Target, human ADP-ribosylation factor-like protein 4C: GNISSNISAFQSLHIVMLGLDSAGKTTVLYRLKFNEFVNTVPTIGFNTEKIKLSNGTAKGISCHFWDVGGQEKLRPLWKSYSRCTDGIIYVVDSVDVDRLEEAKTELHKVTKFAENQGTPLLVIANKQDLPKSLPVAEIEKQLALHELIPATTYHVQPACAIIGEGLTEGMDKLYEMILKRRKSLKQKKKR

Starting design, a 90-residue minibinder: MLEKLKKLLEELKDAASKIDKMSDEEKVETSDKYLKEVSEAFKDDEDYMDIVNPLIKFNKEAKNKYKKKVVKGMILLVDIKIDRIKEELQ

Predicted structure:
Amino acid sequence: GNISSNISAFQSLHIVMLGLDSAGKTTVLYRLKFNEFVNTVPTIGFNTEKIKLSNGTAKGISCHFWDVGGQEKLRPLWKSYSRCTDGIIYVVDSVDVDRLEEAKTELHKVTKFAENQGTPLLVIANKQDLPKSLPVAEIEKQLALHELIPATTYHVQPACAIIGEGLTEGMDKLYEMILKRRKSLKQKKKR
Amino acid sequence: MLEKLKKLLEELKDAASKIDKMSDEEKVETSDKYLKEVSEAFKDDEDYMDIVNPLIKFNKEAKNKYKKKVVKGMILLVDIKIDRIKEELQ
Repeated sequence: GNISSNISAFQSLHIVMLGLDSAGKTTVLYRLKFNEFVNTVPTIGFNTEKIKLSNGTAKGISCHFWDVGGQEKLRPLWKSYSRCTDGIIYVVDSVDVDRLEEAKTELHKVTKFAENQGTPLLVIANKQDLPKSLPVAEIEKQLALHELIPATTYHVQPACAIIGEGLTEGMDKLYEMILKRRKSLKQKKKR
Repeated sequence: MLEKLKKLLEELKDAASKIDKMSDEEKVETSDKYLKEVSEAFKDDEDYMDIVNPLIKFNKEAKNKYKKKVVKGMILLVDIKIDRIKEELQ
């Protein structure tokens, strides 16, 4: 029917979720899926989920998520799993300042791959409920996100995955960036 | 190609629904079978093969209880490809 016109024009989003171990990546995934906190275990390889977004301006959009393990031995897989994606979600622990340089290094590796050029990036600054969390502006500075422009558009979203705060807003921004990029790519294709 | 992928997707979903009740040997046979079929379906698509190849490696190295993850990964890839073909036909 006609209700599917927006969905059929896009069908679904393919999203990869990346981030260092312990950043809360899998908690974000299952919060989006179940709208509740689910205790998680360390990721073995990856988790995959098909989730129909239930809130925000992106409500009703189906997303295919690859939640790829964040431990050092699994990071070489990030390049492969980010192929063919509409968007990248990068989850960062806002309190674990000692690992921000490591998080920066891995993020820049992923976004610099030729096949990932131009893929919209949502940075989730997680654990903002904690008193020692860094503000978004400082997370943006320490991750050197300004260096990604103009090749990579990005948004930094403060969040607390445990209670779901910030996730709807983040997904709305990611969806907006993905749509903008698809319009740009279609214009180039017509040339 | 679309009808071939739709049939493959139905088979993968059926396998996923049954895999928890399979023996270890059946799990291995199932994941190996479908990885071969998925690899053949995507053999000319470099972007998708870059995702399939890590799934093959994970399948080879992972304990049998994680073969369901491999099947679910294949479902996701095939489902996405079907969606992209439908978008191109519009």

The site spans several target strands and their flanking loops and helices. Binder helix 3 covers a largely hydrophobic patch formed by target I44, F46, W66 and Y81, with R83 at its edge. Helix 4 runs from that patch across a more polar surface, including target K50, H64, H14 and Q11.

All structures and binding outcomes here are computed predictions, not measurements. Each variant is made from the parent, the best design at that point, and compared with it. Substitutions always refer to the binder.

## Variant 1: L76N

L76, on binder helix 4, lies against target H64 and W66. The predicted outcome for L76N, relative to the parent, is a wash. Asparagine keeps both neighbours and reaches target T48 but forms no hydrogen bond, so its polar group seems to add little here. The parent stays.

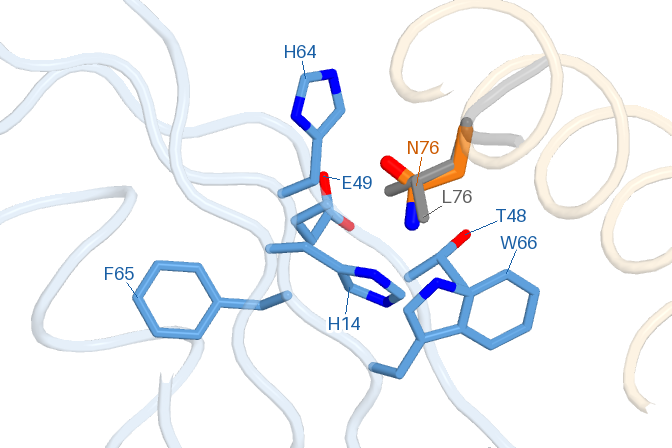
L76N beside target T48, H64 and W66, with the old side chain in gray, the new one in orange and target residues in blue. Each close-up shows one of several predicted models, with close polar atoms joined by dashes; the discussion ignores those that don't recur across predictions.

## Variant 2: I80Q

One turn along, binder I80 touches target H14 and H64. In the model, the I80Q variant looks like a draw. Glutamine stays against H14 and trades the H64 contact for a hydrogen bond to the target C84 backbone, plausibly an even exchange. It is not kept.

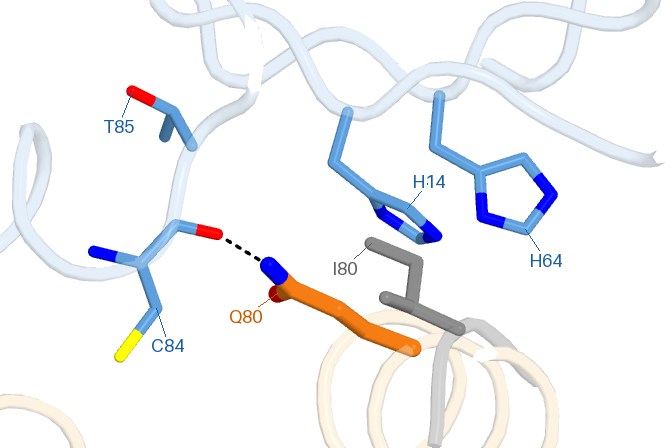
I80Q with target H14, H64 and C84.

## Variant 3: F58L

F58, on binder helix 3, covers target I44, G45 and F46. F58L is predicted to give a far poorer binder than the parent. The complex cannot be modelled reliably, so the new contacts are unknown. The aromatic ring probably supplies a broad anchoring surface that leucine cannot match, and F58 stays.

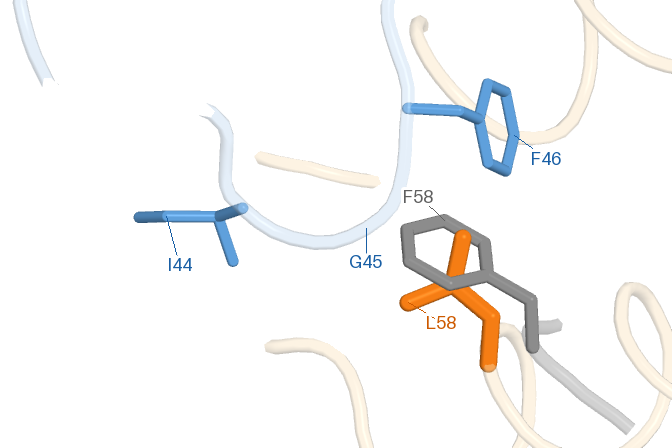
F58L with target I44, G45 and F46.

## Variant 4: L55Y

Binder L55, on the same helix, rests against target F46. The computed outcome for L55Y is a loss against the parent. No dependable binding arrangement emerges, though tyrosine may be too bulky or polar for this spot among the target's aromatic rings. Leucine remains.

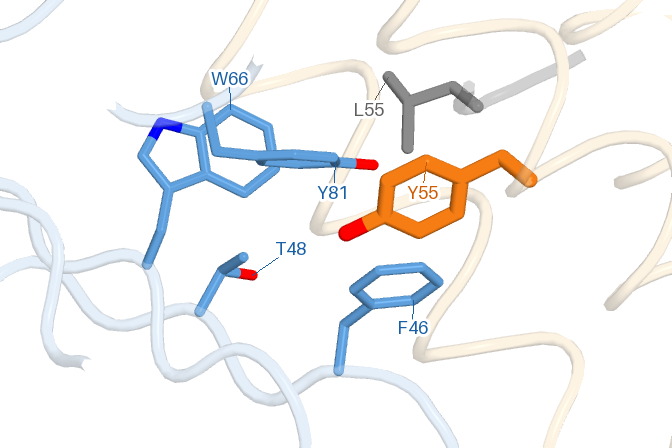
L55Y among target F46, W66 and Y81.

## Variant 5: V70T+I80T

On helix 4, binder V70 has no persistent target contact, while I80 touches target H14 and H64. The modelled V70T+I80T variant looks like an improvement and becomes the parent. T70 still has no regular partner, whereas T80 keeps the H14 contact and hydrogen-bonds to H64. A short hydroxyl-bearing side chain plausibly suits these histidines, although neither substitution is tested alone.

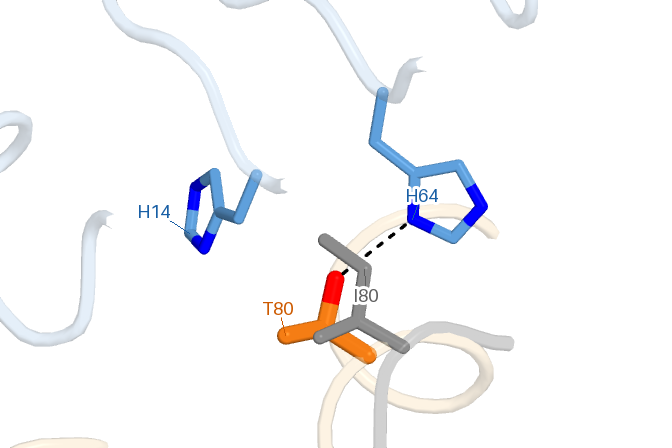
I80T with target H14 and H64.

## Variant 6: L76N

In this parent, binder L76 touches target T48, K50, H64 and W66. L76N is predicted to give a far better binder, and it is carried forward.

Asparagine stays against H64 and W66 while hydrogen-bonding to target T48 and the F65 backbone. Nearby, binder K72 bonds to the T48 backbone, binder T80 shifts its hydrogen bond from target H64 to H14, and binder D83 also bonds to H14. The same substitution makes no difference before V70T+I80T, which suggests that the smaller T80 lets the helix settle where the amide can find partners.

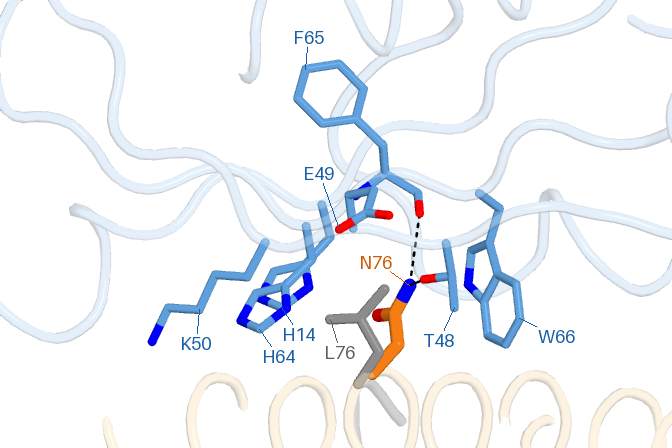
L76N with target T48, H64, F65 and W66.

## Variant 7: P54A+L55I

Binder P54 touches target L77 and Y81, and binder L55 touches target F46. Against the parent, the predicted outcome for P54A+L55I is a slight loss. A54 retains only Y81, I55 merely grazes target W66 and Y81, and binder I51 loses W66. Thinner hydrophobic contact may account for the dip, and the parent is unchanged.

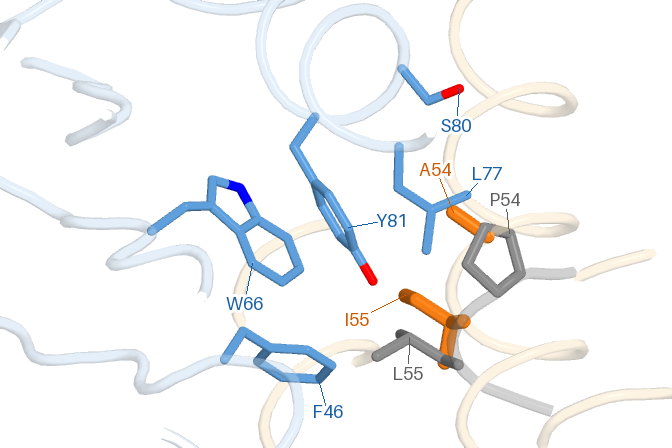
P54A+L55I with target F46, W66, L77 and Y81.

## Variant 8: D47G

D47, on binder helix 3, lies against target R83 and forms a salt bridge with it. As modelled, D47G looks like a wash. Glycine only brushes target R83 and C84. The bridge may be dispensable because binder D50 also pairs with R83. The parent stands.

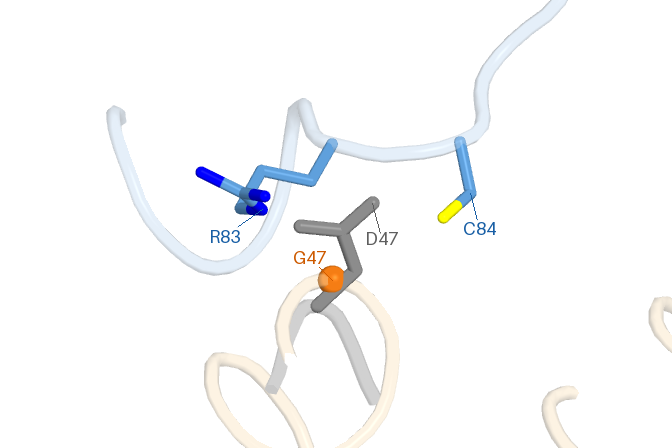
D47G with target R83 and C84.

## Variant 9: D47S+N76M+T80I

Binder D47 pairs with target R83, N76 hydrogen-bonds to target T48 and the F65 backbone, and T80 bonds to target H14. D47S+N76M+T80I is expected to bind more poorly than the parent and is dropped. S47 finds a hydrogen bond to target E115, but M76 and I80 offer only nonpolar contact, and binder K72 loses its bond to T48. Losing the helix 4 polar network is the likely cost, though the substitutions cannot be separated.

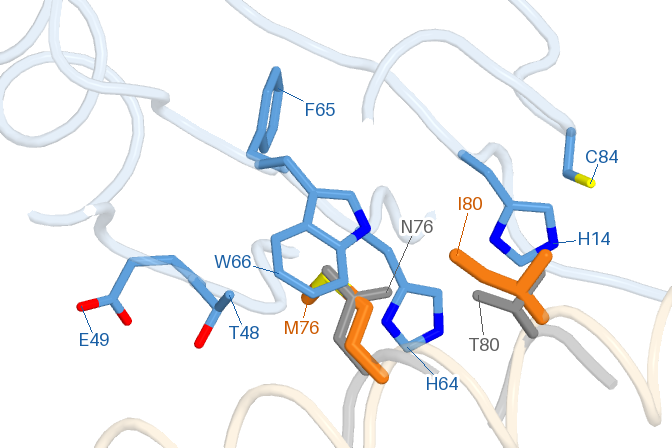
N76M+T80I with target H14, T48, H64, F65 and W66.

## Variant 10: E87F

Near the end of helix 4, binder E87 forms a salt bridge with target R182. The computed outcome for E87F is a slight gain, making it the parent. The ring contacts target I7, Q11, R182 and K186, and the residue's backbone hydrogen-bonds to K186. Binder R84 also no longer sits close to the similarly charged R182. These changes may narrowly outweigh losing the E87 bridge and the one between binder D79 and target K50.

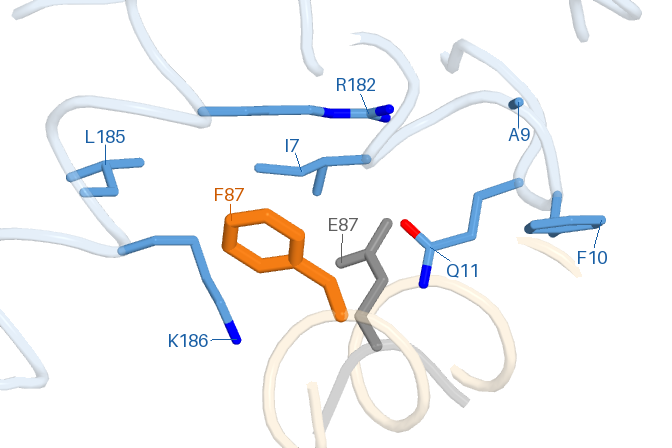
E87F with target I7, Q11, R182 and K186.

## Variant 11: D47G

With F87 in place, binder D47 still pairs with target R83. D47G is predicted to be on par with the parent. Glycine again makes only glancing contact with target R83 and C84, supporting the idea that this bridge contributes little. The parent is retained.

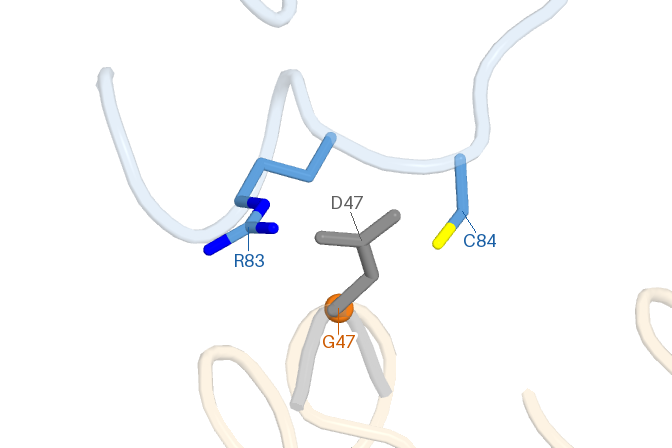
D47G beside target R83 and C84.

## Variant 12: Q90M

Q90, the binder's last residue, hydrogen-bonds through its backbone to target K186. The modelled outcome for Q90M is a tie with the parent. Methionine lies against target I3, I7 and K186, but the backbone bond goes. Contact between probably mobile chain ends may be worth little, and it is not adopted.

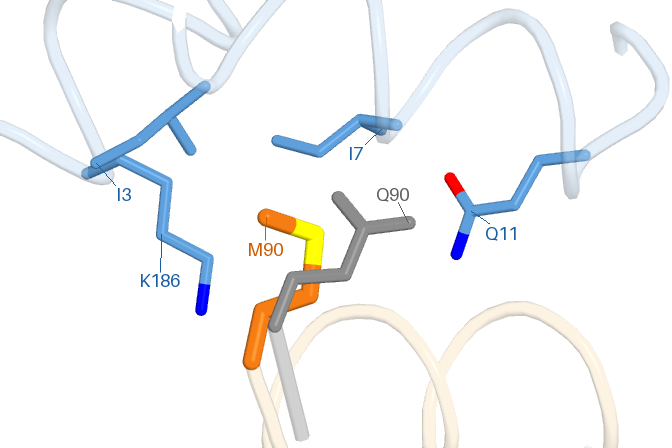
Q90M with target I3, I7 and K186.

## Variant 13: Q90E

Q90E puts a negative charge on the same binder residue, whose backbone bonds to target K186. In the prediction, this variant looks like a wash. Glutamate forms a salt bridge with K186, but such a peripheral pair probably competes with water, and helix 3 loses some contact with target R83. Q90 stays.

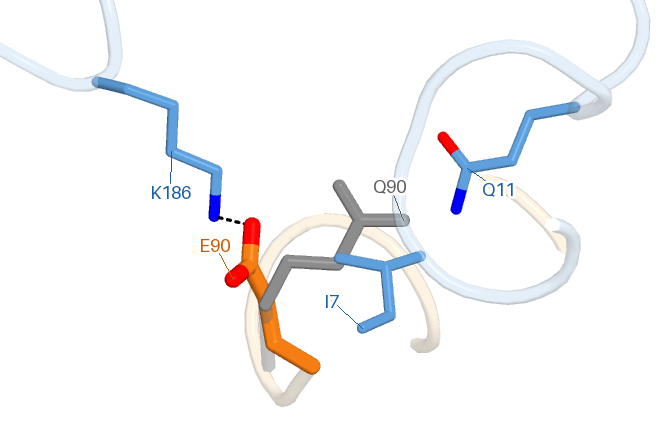
Q90E with target I7, Q11 and K186.

## Variant 14: D47G+P54A+L55I

Binder D47 pairs with target R83, P54 touches target L77 and Y81, and L55 now touches target F46, W66 and Y81. D47G+P54A+L55I is predicted to bind better than the parent and replaces it.

G47 skims R83, A54 rests on Y81 and hydrogen-bonds to it through the backbone, and I55 meets W66. Binder K57 reaches target L77, and the bridge between binder D79 and target K50 returns. In earlier parents, D47G is neutral and P54A+L55I slightly unfavorable. Together they may let helix 3 reseat, but the contacts do not establish why the combination helps.

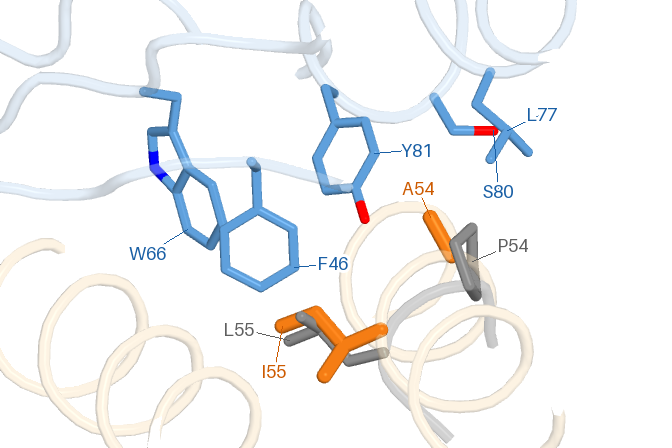
P54A+L55I among target F46, W66, L77 and Y81.

## Variant 15: F87E

Binder F87 now touches only target Q11, and F87E restores the starting residue. The predicted outcome is a gain over the parent, and the substitution is kept. Glutamate lies against target F10 and Q11 and hydrogen-bonds to the Q11 backbone. Binder D83 and K86 also reach Q11, while binder R84 bonds to the target S12 backbone. With most of the ring's earlier contacts gone, a polar residue appears to suit this loop better.

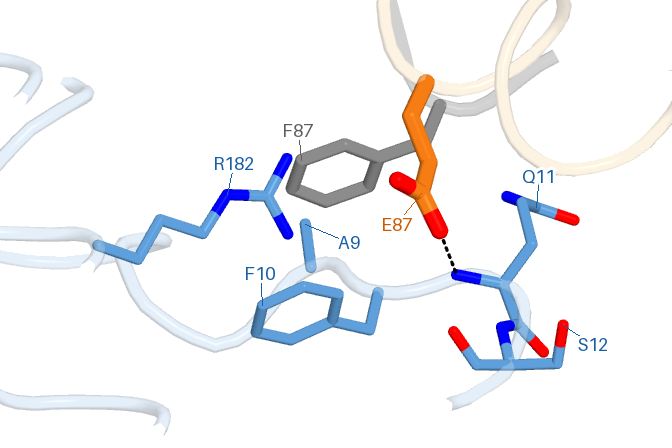
F87E with target F10, Q11 and S12.

## Variant 16: N76V+T80I

Binder N76 hydrogen-bonds to the target F65 backbone, while binder T80 touches target H14 and bonds to H64. The modelled N76V+T80I variant looks like a step backward and is set aside. Valine and isoleucine occupy much the same surface but cannot make those bonds. As in variant 9, this suggests that filling the space does not replace polar pairing.

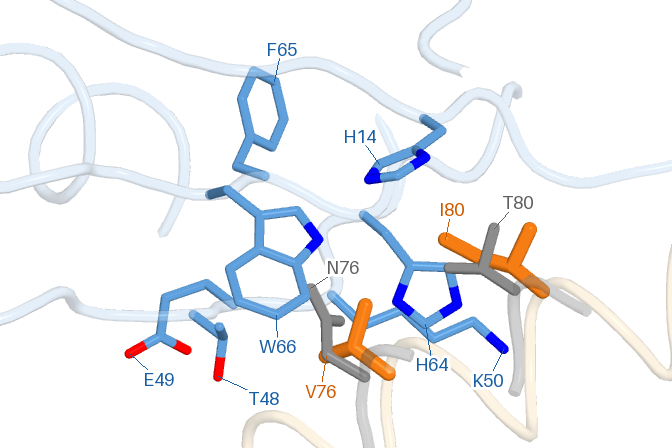
N76V+T80I with target H14, T48, H64, F65 and W66.

## The best design and what the target favors

The best design carries D47G+P54A+L55I+V70T+L76N+I80T: MLEKLKKLLEELKDAASKIDKMSDEEKVETSDKYLKEVSEAFKDDEGYMDIVNAIIKFNKEAKNKYKKKTVKGMINLVDTKIDRIKEELQ

It is predicted to bind far better than the starting design, and its interface is modelled with confidence.

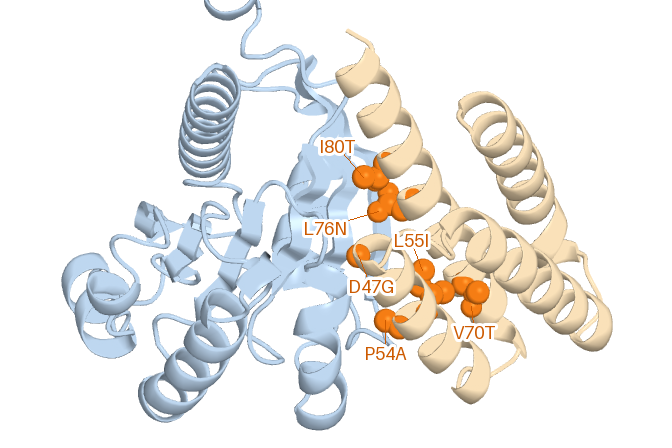
The whole final complex, with the target in pale blue, the binder in pale orange and side chains that differ from the start as orange spheres.

On helix 3, the predictions favor an aromatic F58 over target I44, G45 and F46, with aliphatic side chains at binder positions 51 and 55 against target W66. Small residues at 47 and 54 are favored as a set with I55, while binder D50 maintains the salt bridge to target R83.

On helix 4, they favor compact polar side chains, with N76 bonding to the target F65 backbone and T80 beside target H14 and H64. Binder K69 holds the backbone of target I44 and F46, and binder D79 and R84 pair with target K50 and D86, respectively, although these positions are never varied. With the final helix 3, glutamate is preferred at binder position 87, beside target Q11.

The predictions argue against leucine at binder position 58, tyrosine at 55, and hydrophobic residues at 76 and 80 together, and they show little reward for changing position 90. Because the effects at 54, 55, 76 and 87 depend on the rest of the binder, a substitution is worth retesting once the surrounding interface changes.